Interviewer: The most distinctive residue of this site is a glutamate on a helix, a negative charge among greasy neighbours. The target is dihydroorotate dehydrogenase from Actinomycetes, possibly one domain of it, and the binder is an antibody Fv.

Target: MDGVELEYQRLYLPPGTDRRAAVQILTMHAEFGHWELERLRLFPDGSRRVVLRRRRRPGGLPGYLPT
Starting VH and VL: VH: EVQLQESGAELVRPGTSVKMSCKAAGYSFSIHFLGWVKQRPGHGLEWIGDIFHGLGLINYNEKFKGKATLTADTSSSTAYMQLSSLTSEDSALYYCARLSLTSGFGLDYWGQGTLVTVSA VL: DIVMTQSPASLSASVGETVTITCRASENINNRLTWYQQKQGKSPQLLVYNADFLDEGVPSRFSGSGSGTQFSLKINSLQPEDFGSYYCQHFGNNSSTFGTGTKLEIK

Modelled complex:
Amino acid sequence: MDGVELEYQRLYLPPGTDRRAAVQILTMHAEFGHWELERLRLFPDGSRRVVLRRRRRPGGLPGYLPT
Amino acid sequence: EVQLQESGAELVRPGTSVKMSCKAAGYSFSIHFLGWVKQRPGHGLEWIGDIFHGLGLINYNEKFKGKATLTADTSSSTAYMQLSSLTSEDSALYYCARLSLTSGFGLDYWGQGTLVTVSA
Amino acid sequence: DIVMTQSPASLSASVGETVTITCRASENINNRLTWYQQKQGKSPQLLVYNADFLDEGVPSRFSGSGSGTQFSLKINSLQPEDFGSYYCQHFGNNSSTFGTGTKLEIK
């Protein structure tokens, strides 16, 4: 790895999440946050657990939490 | 920059199959719809179908069920369309294009098109 | 299936004129209508989405209007680069349909 810093975000899509809503949620993360799909698991109850990844922005964004 | 690069022109015989590709770059391939569009001279644009690979969703125009098969490969960010049982009616220019949420699910980036010629 | 019908199929106009192209849907599609421009030998380009929102970089001489079943694309003060073909499209939940197309030619 060429020193690339990655950040991850987990999403939970509850059982019964409409397909259109799932598309909108994921595509919104791609278009506004430049998130990519790392993993998606569909469980027997119909829930989905999603891991998104992206390259960390140059300099990093300050968190909303103080150091 | 978003780019969609389609495979080269195909000259094929009736009754055979052809598989074309659309390589995506510059955006999150697995969590956008990618659509396929047919254009014949004098017939305008026809929607063939679309694929949202991250959710395993595939939609087909009923006219193209049994004719077109849409697949994708996450590791190469490449979408594929196979056309089967080719006839002269399948001679056309075939585009891939990305659907964008922020453009009302409009097709905001298009490939250059793959020309398919079925010799009969 | 929704049928999208454009009129006119072909239109001749001069530079500087104002033209209007219409698109009719066979059922109510609310504002889920997109307009594309296709210049000869090129891929289509998105112009208008959600019936009346111009895509980024589209000149303000273009405007979309309508809702429900009747929609229009208006081009004020035609420029030489505006000649080509125009398509409307409806994108539904599981399907999509293009309009029949309108060819705009120089008079």

Numbering runs sequentially along each chain. Which glutamate is it, and how does the starting design meet it?

Designer: It is target Glu31. Everything here is a prediction: structures and binding outcomes alike are computed, not measured. In the starting model, VH Ser100, Leu101 and Thr102 of CDR-H3 all hydrogen-bond to Glu31, Leu101 through its backbone. CDR-H1 and CDR-H2 cover a greasy patch that includes target Val23, Leu26 and Leu37. VL sits at the edge, near target Arg19 and Arg20.

Interviewer: The first mutant pairs two VH changes: isoleucine 31 to leucine in CDR-H1 and serine 100 to alanine in CDR-H3. How does it fare?

Designer: Predicted affinity increases, and this mutant becomes the incumbent. Leu31 keeps Ile31's contacts with target Leu26, Ala30 and Leu37, keeps the backbone hydrogen bond to Thr27, and adds contact with Glu36. Ala100 gives up serine's hydrogen bond to Glu31 and now only grazes it. Perhaps leucine's shape fills the greasy patch better, but the two changes aren't separated.

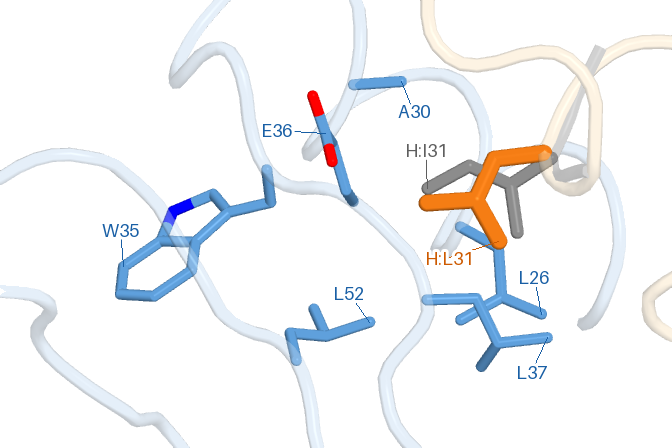
VH isoleucine 31 to leucine, with the old side chain gray, the new one orange, and target Leu26, Ala30, Glu36 and Leu37 among the blue residues. Throughout, dashed lines are the polar contacts of just the one model drawn; the description keeps to bonds found in a majority of the models.

Interviewer: Next, two more in VH: leucine 57 to aspartate in CDR-H2 and leucine 101 to methionine in CDR-H3.

Designer: This mutant ranks worse, so the incumbent stays. Leu57 touches target Arg19 and Val23 only lightly, whereas Asp57 forms a salt bridge with Arg19. Met101 keeps leucine's contacts with Thr27 and Met28, keeps the backbone hydrogen bond to Glu31, and adds Gln24. On paper the contacts grow, so they don't explain the predicted loss.

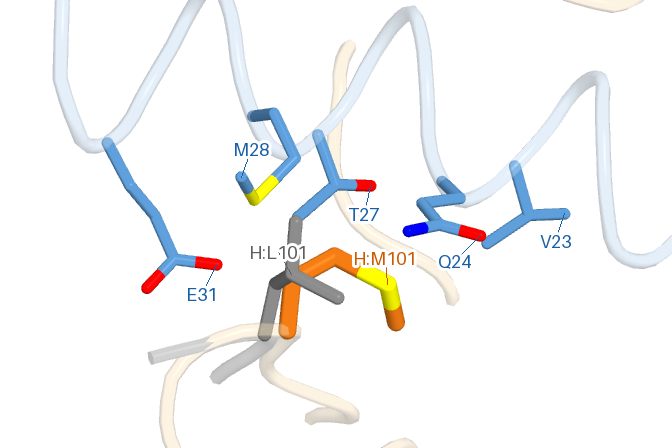
VH leucine 101 to methionine, near target Gln24, Thr27, Met28 and Glu31.

Interviewer: Now VL, in CDR-L3: glycine 92 to asparagine with asparagine 93 to glycine.

Designer: The pair is predicted to be advantageous and is carried forward. Asn93 had a hydrogen bond to target Arg20; Gly93 only brushes Arg19 and Arg20, and Asn92 lightly touches Arg20. Meanwhile the unchanged VL Asn94 gains a hydrogen bond to Arg19. One polar contact is traded for another, perhaps because glycine lets the loop settle differently.

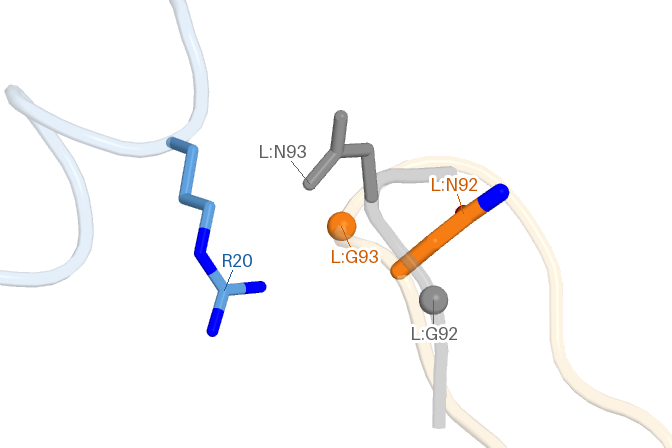
VL glycine 92 to asparagine and asparagine 93 to glycine, beside target Arg20.

Interviewer: What about VH leucine 31 to phenylalanine, combined with VL asparagine 94 to tryptophan?

Designer: Predicted binding is greatly reduced, and the incumbent holds. Phe31 keeps all of leucine's contacts and adds target Trp35 and Leu52. Trp94 replaces asparagine's hydrogen bond to Arg19 with contact against Arg19 and Arg20. Elsewhere, VH Leu55 loses Arg48 and VH Asn59 loses its hydrogen bond to Arg19. Both new side chains are bulky, so crowding is a plausible inference, though neither can be singled out.

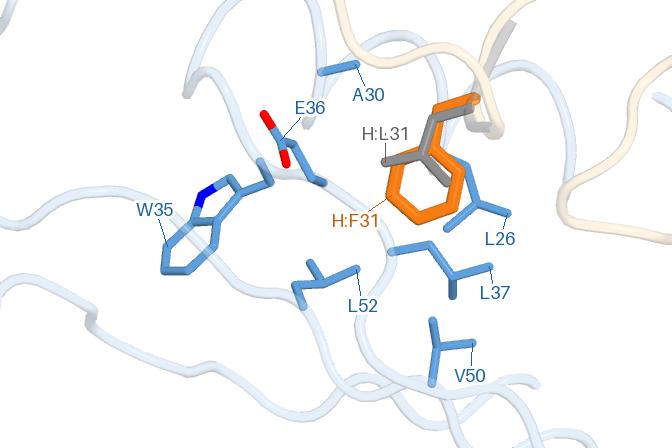
VH leucine 31 to phenylalanine, among target Leu26, Ala30, Trp35, Leu37 and Leu52.

Interviewer: Two neighbours in CDR-H2 change next: VH glycine 54 to valine and leucine 55 to tyrosine.

Designer: Together they are predicted to be strongly damaging, so neither is kept. Leu55 nestles against target Ala22, Val23, Leu26 and Arg48. Tyr55 retains those and adds Leu13, Arg19 and Leu40, plus a backbone hydrogen bond to Arg19, while Val54 presses on Leu37. Yet the whole binding pose shifts, and VH Asn59 and Phe105 lose contacts with Arg19 and Val23. The added bulk probably forces that shift.

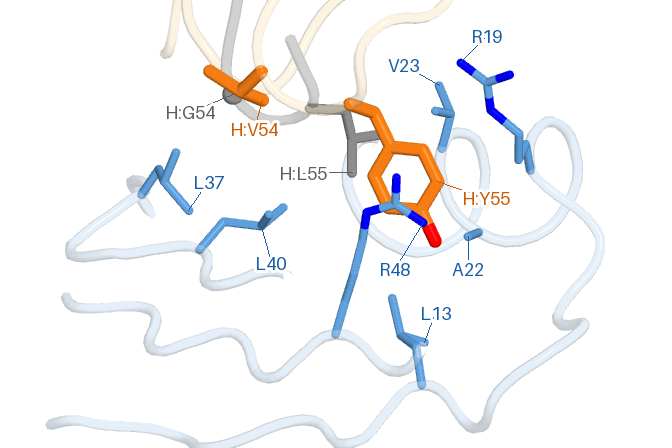
VH glycine 54 to valine and leucine 55 to tyrosine, near target Val23, Leu37, Leu40 and Arg48.

Interviewer: Then VH leucine 57 to isoleucine, with VL phenylalanine 91 to tyrosine in CDR-L3.

Designer: Predicted binding is essentially unchanged, and the incumbent stays. Ile57 rests on target Arg19 just as leucine does, as might be expected from a greasy side chain of the same size. Tyr91 drops a faint touch on Arg20, which was little to lose.

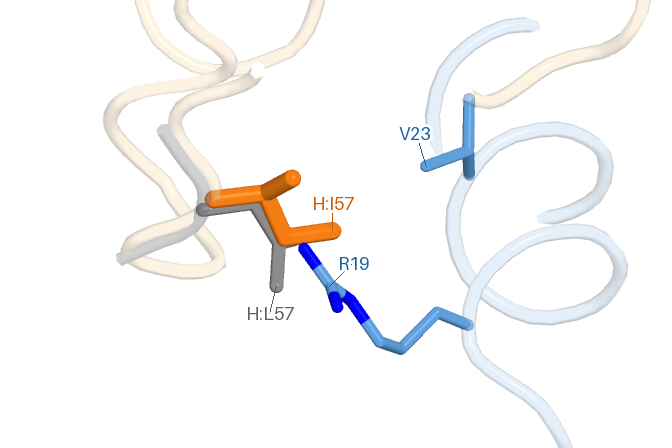
VH leucine 57 to isoleucine, beside target Arg19 and Val23.

Interviewer: Position 57 again: VH leucine 57 to proline, alongside VL arginine 32 to lysine in CDR-L1.

Designer: This one ranks far worse and is dropped. In the incumbent, Leu57 lies against target Arg19, and VL Arg32 lies against Arg20 despite their matching positive charges. The mutant's modelled placement is too uncertain to read new contacts from. Proline's rigid ring may disturb the CDR-H2 strand, but the pair leaves that open.

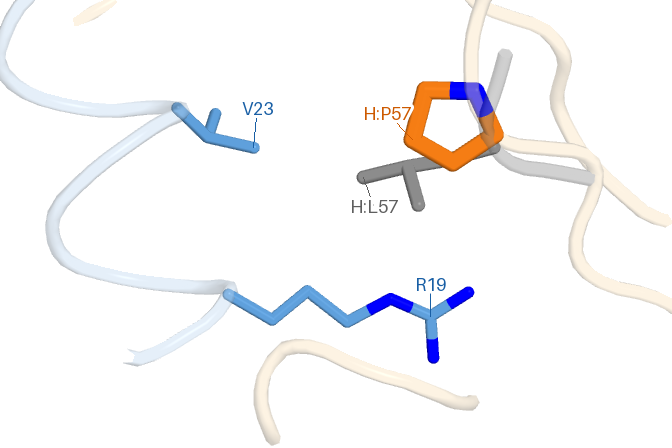
VH leucine 57 to proline, laid onto the earlier design's pose, near target Arg19 and Val23.

Interviewer: VL takes both changes now: arginine 32 to threonine and glycine 93 to serine.

Designer: They are predicted to be tolerated, with no real movement either way, so the incumbent remains. Thr32 loses arginine's contact with target Arg20, but also its like charge. Ser93 picks up contact with Arg20 where glycine barely reached. Those effects may roughly cancel.

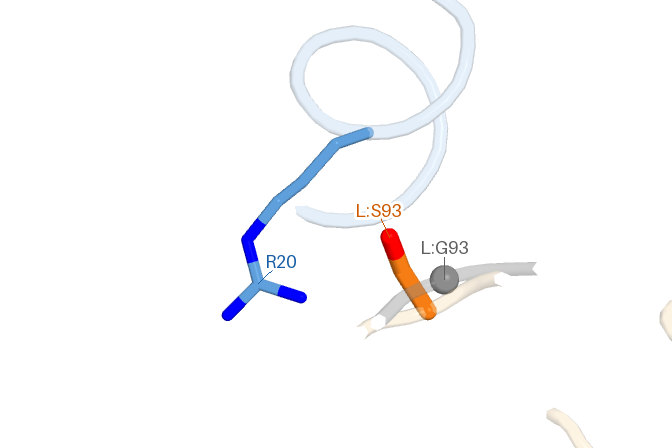
VL glycine 93 to serine, beside target Arg20.

Interviewer: Back to CDR-H1, with VH histidine 32 to glutamine and phenylalanine 33 to methionine.

Designer: Predicted affinity falls sharply, and the incumbent is retained. His32 touches target Thr27 and Glu31 and hydrogen-bonds to Glu31. Gln32 keeps that bond but swaps Thr27 for Ala30. Met33 still meets Val23, as phenylalanine does. Nearby, Leu55, Asn59 and Phe105 of VH lose contacts with Arg48, Arg19 and Val23. Losing two aromatic rings may loosen the surrounding fit, though the pair can't be split.

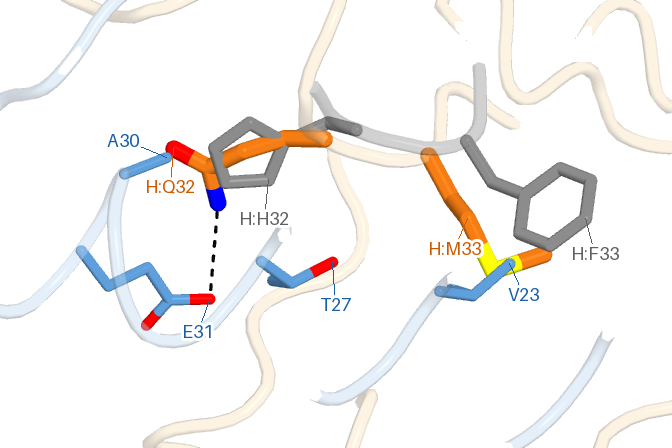
VH histidine 32 to glutamine and phenylalanine 33 to methionine, near target Val23, Thr27, Ala30 and Glu31.

Interviewer: The next mutant returns VH alanine 100 to serine and takes VL arginine 32 to tyrosine.

Designer: It ranks worse than the incumbent, which stays. Ser100 regains its hydrogen bond to target Glu31, and Tyr32 still lies against Arg20 without arginine's charge. VL Phe91 even gains a backbone hydrogen bond to Arg20, while VH Leu55 loses Arg48. These contacts don't clearly account for the result. They do show that restoring the serine bond isn't enough to lift this pair.

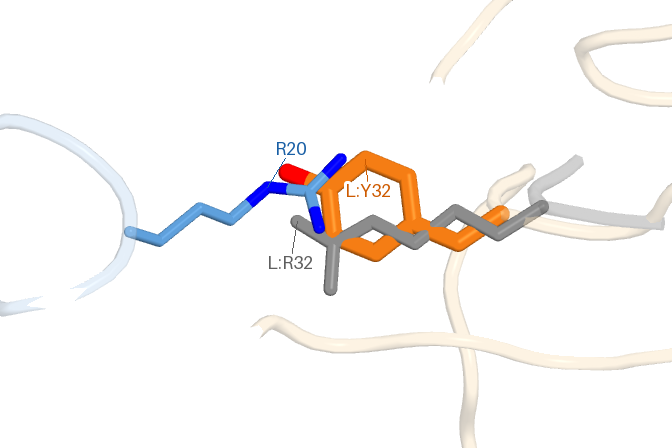
VL arginine 32 to tyrosine, beside target Arg20.

Interviewer: How about VH leucine 55 to isoleucine with leucine 101 to tryptophan?

Designer: The combination is expected to reduce affinity severely, so the incumbent is untouched. Ile55 gives up Ala22, Val23, Leu26 and Arg48 on the target and keeps company only with Leu40. Trp101 holds leucine's contacts and adds Gln24 and Phe32. The lost greasy contact at 55 is a likely contributor, but tryptophan's bulk could matter too.

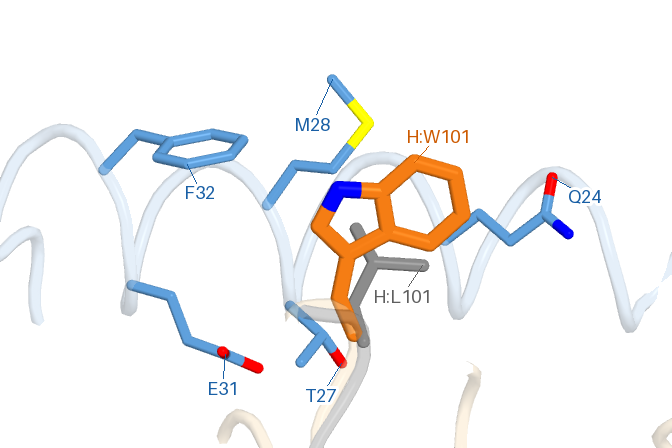
VH leucine 101 to tryptophan, near target Gln24, Thr27, Met28, Glu31 and Phe32.

Interviewer: Two CDR-H1 changes follow: VH serine 28 to lysine and leucine 31 to asparagine.

Designer: They are predicted to be highly damaging together, and the incumbent stands. Ser28 hydrogen-bonds to the backbone of target Trp35 and touches Glu36; Leu31 sits among Leu26, Ala30 and Leu37. The model can't place this mutant reliably, so its new contacts are unknown. Polar asparagine is probably a poor match for a greasy patch, while lysine's share is unclear.

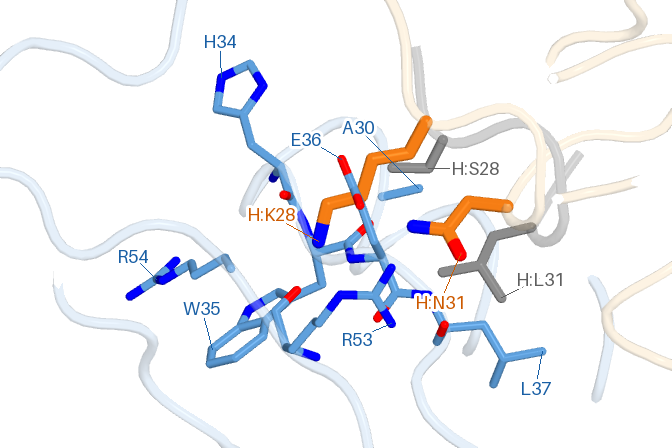
VH serine 28 to lysine and leucine 31 to asparagine, laid onto the earlier design's pose, near target Ala30, Trp35, Glu36 and Leu37.

Interviewer: VH phenylalanine 105 to tyrosine in CDR-H3, then, with VL arginine 32 to lysine.

Designer: The predictions see no meaningful difference, and the incumbent carries on. Tyr105 keeps phenylalanine's contact with target Val23 but lets go of Gln24, which VH Leu101 picks up. Lys32 has no steady contact, unlike arginine against Arg20. Tyrosine keeps the aromatic ring, which may be what counts here.

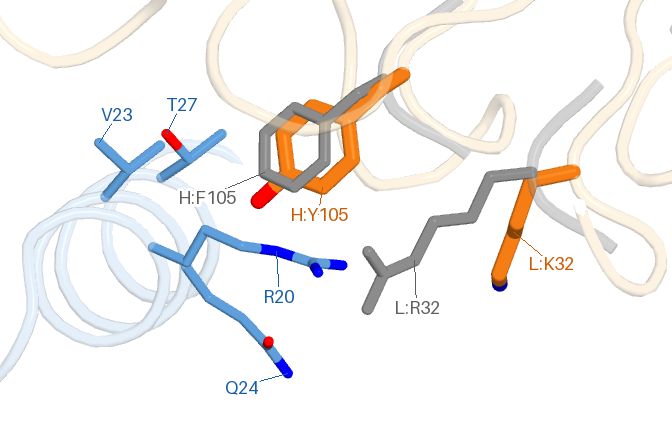
VH phenylalanine 105 to tyrosine and VL arginine 32 to lysine, near target Arg20, Val23 and Gln24.

Interviewer: VH leucine 31 to phenylalanine comes back, this time with VH tyrosine 109 to lysine in CDR-H3.

Designer: Again predicted binding drops steeply, and the incumbent survives. Phe31 gains target Trp35 and Leu52 as before, and Leu55 again loses Arg48. Neither Tyr109 nor Lys109 steadily touches the target. Phe31 is now in two poor mutants with different partners, so its size is the leading suspect, though it is never tested alone.

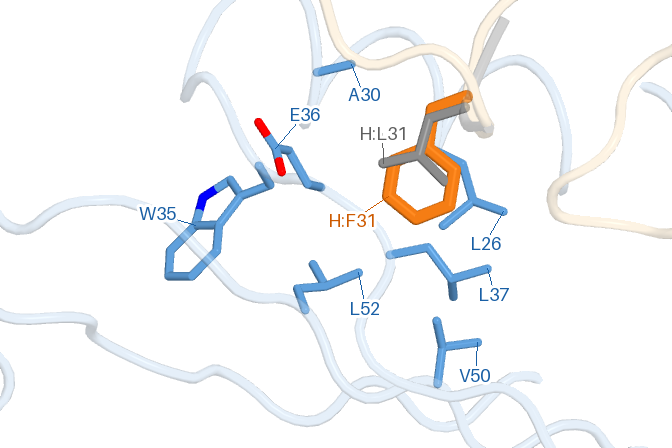
VH leucine 31 to phenylalanine, among target Leu26, Ala30, Trp35, Leu37 and Leu52.

Interviewer: And VH glycine 54 to alanine with VL arginine 32 to lysine?

Designer: This mutant is expected to enhance affinity and replaces the incumbent. Ala54 grazes target Leu37 and Leu40 much as glycine does, and Lys32 gives up arginine's contact with Arg20. The contacts barely explain the gain. Lysine 32 makes no visible difference beside tyrosine 105, which hints at alanine 54, but doesn't prove it.

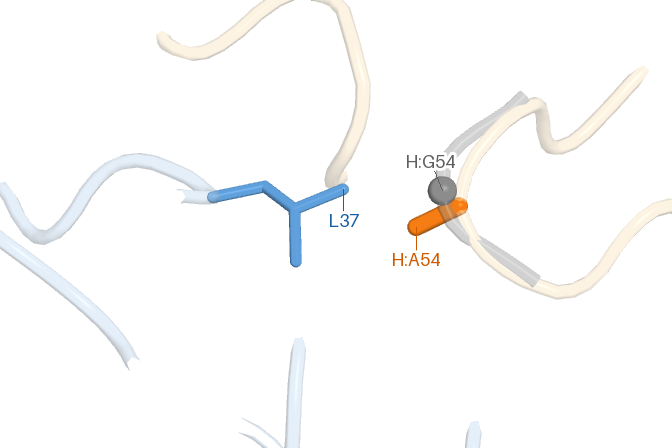
VH glycine 54 to alanine, beside target Leu37.

Interviewer: Which design is best overall?

Designer: That last mutant, predicted to bind far better than the start. It carries VH Leu31, Ala54 and Ala100, and VL Lys32, Asn92 and Gly93.

Final VH and VL: VH: EVQLQESGAELVRPGTSVKMSCKAAGYSFSLHFLGWVKQRPGHGLEWIGDIFHALGLINYNEKFKGKATLTADTSSSTAYMQLSSLTSEDSALYYCARLALTSGFGLDYWGQGTLVTVSA VL: DIVMTQSPASLSASVGETVTITCRASENINNKLTWYQQKQGKSPQLLVYNADFLDEGVPSRFSGSGSGTQFSLKINSLQPEDFGSYYCQHFNGNSSTFGTGTKLEIK

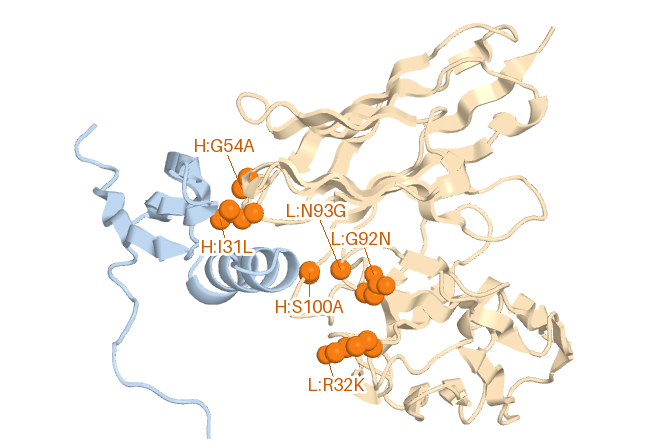
The whole final complex, target pale blue and binder pale orange, with the side chains that differ from the start as orange spheres.

Interviewer: What does this target want from a binder?

Designer: The predictions favor a snug, greasy centre with polar contacts around it. VH 31 and 55 carry much of that centre, and both favor leucine: phenylalanine or asparagine at 31, and tyrosine or isoleucine at 55, appear only in mutants that rank far worse. VH 57 accepts leucine or isoleucine, while aspartate and proline sit in losing pairs. His32 and Phe33 are best kept, since replacing both is costly. An aromatic suits VH 105.

Around Glu31, the predictions favor keeping VH Leu101 and Thr102 with their hydrogen bonds; methionine and tryptophan at 101 occur only in losing pairs. Ser28, which holds Trp35's backbone, also looks worth keeping. Alanine at VH 100 suffices in the best design. At VH 54, small alanine is favored over bulkier valine, with the caveat that each was paired.

At the arginine edge, VL Asn94 offers Arg19 a hydrogen bond, and small residues fit at VL 93. VL 32 looks permissive: lysine and threonine both appear in pairs that hold steady. The main thing to avoid is added bulk at the centre, because extra contacts there often accompany weaker predicted binding.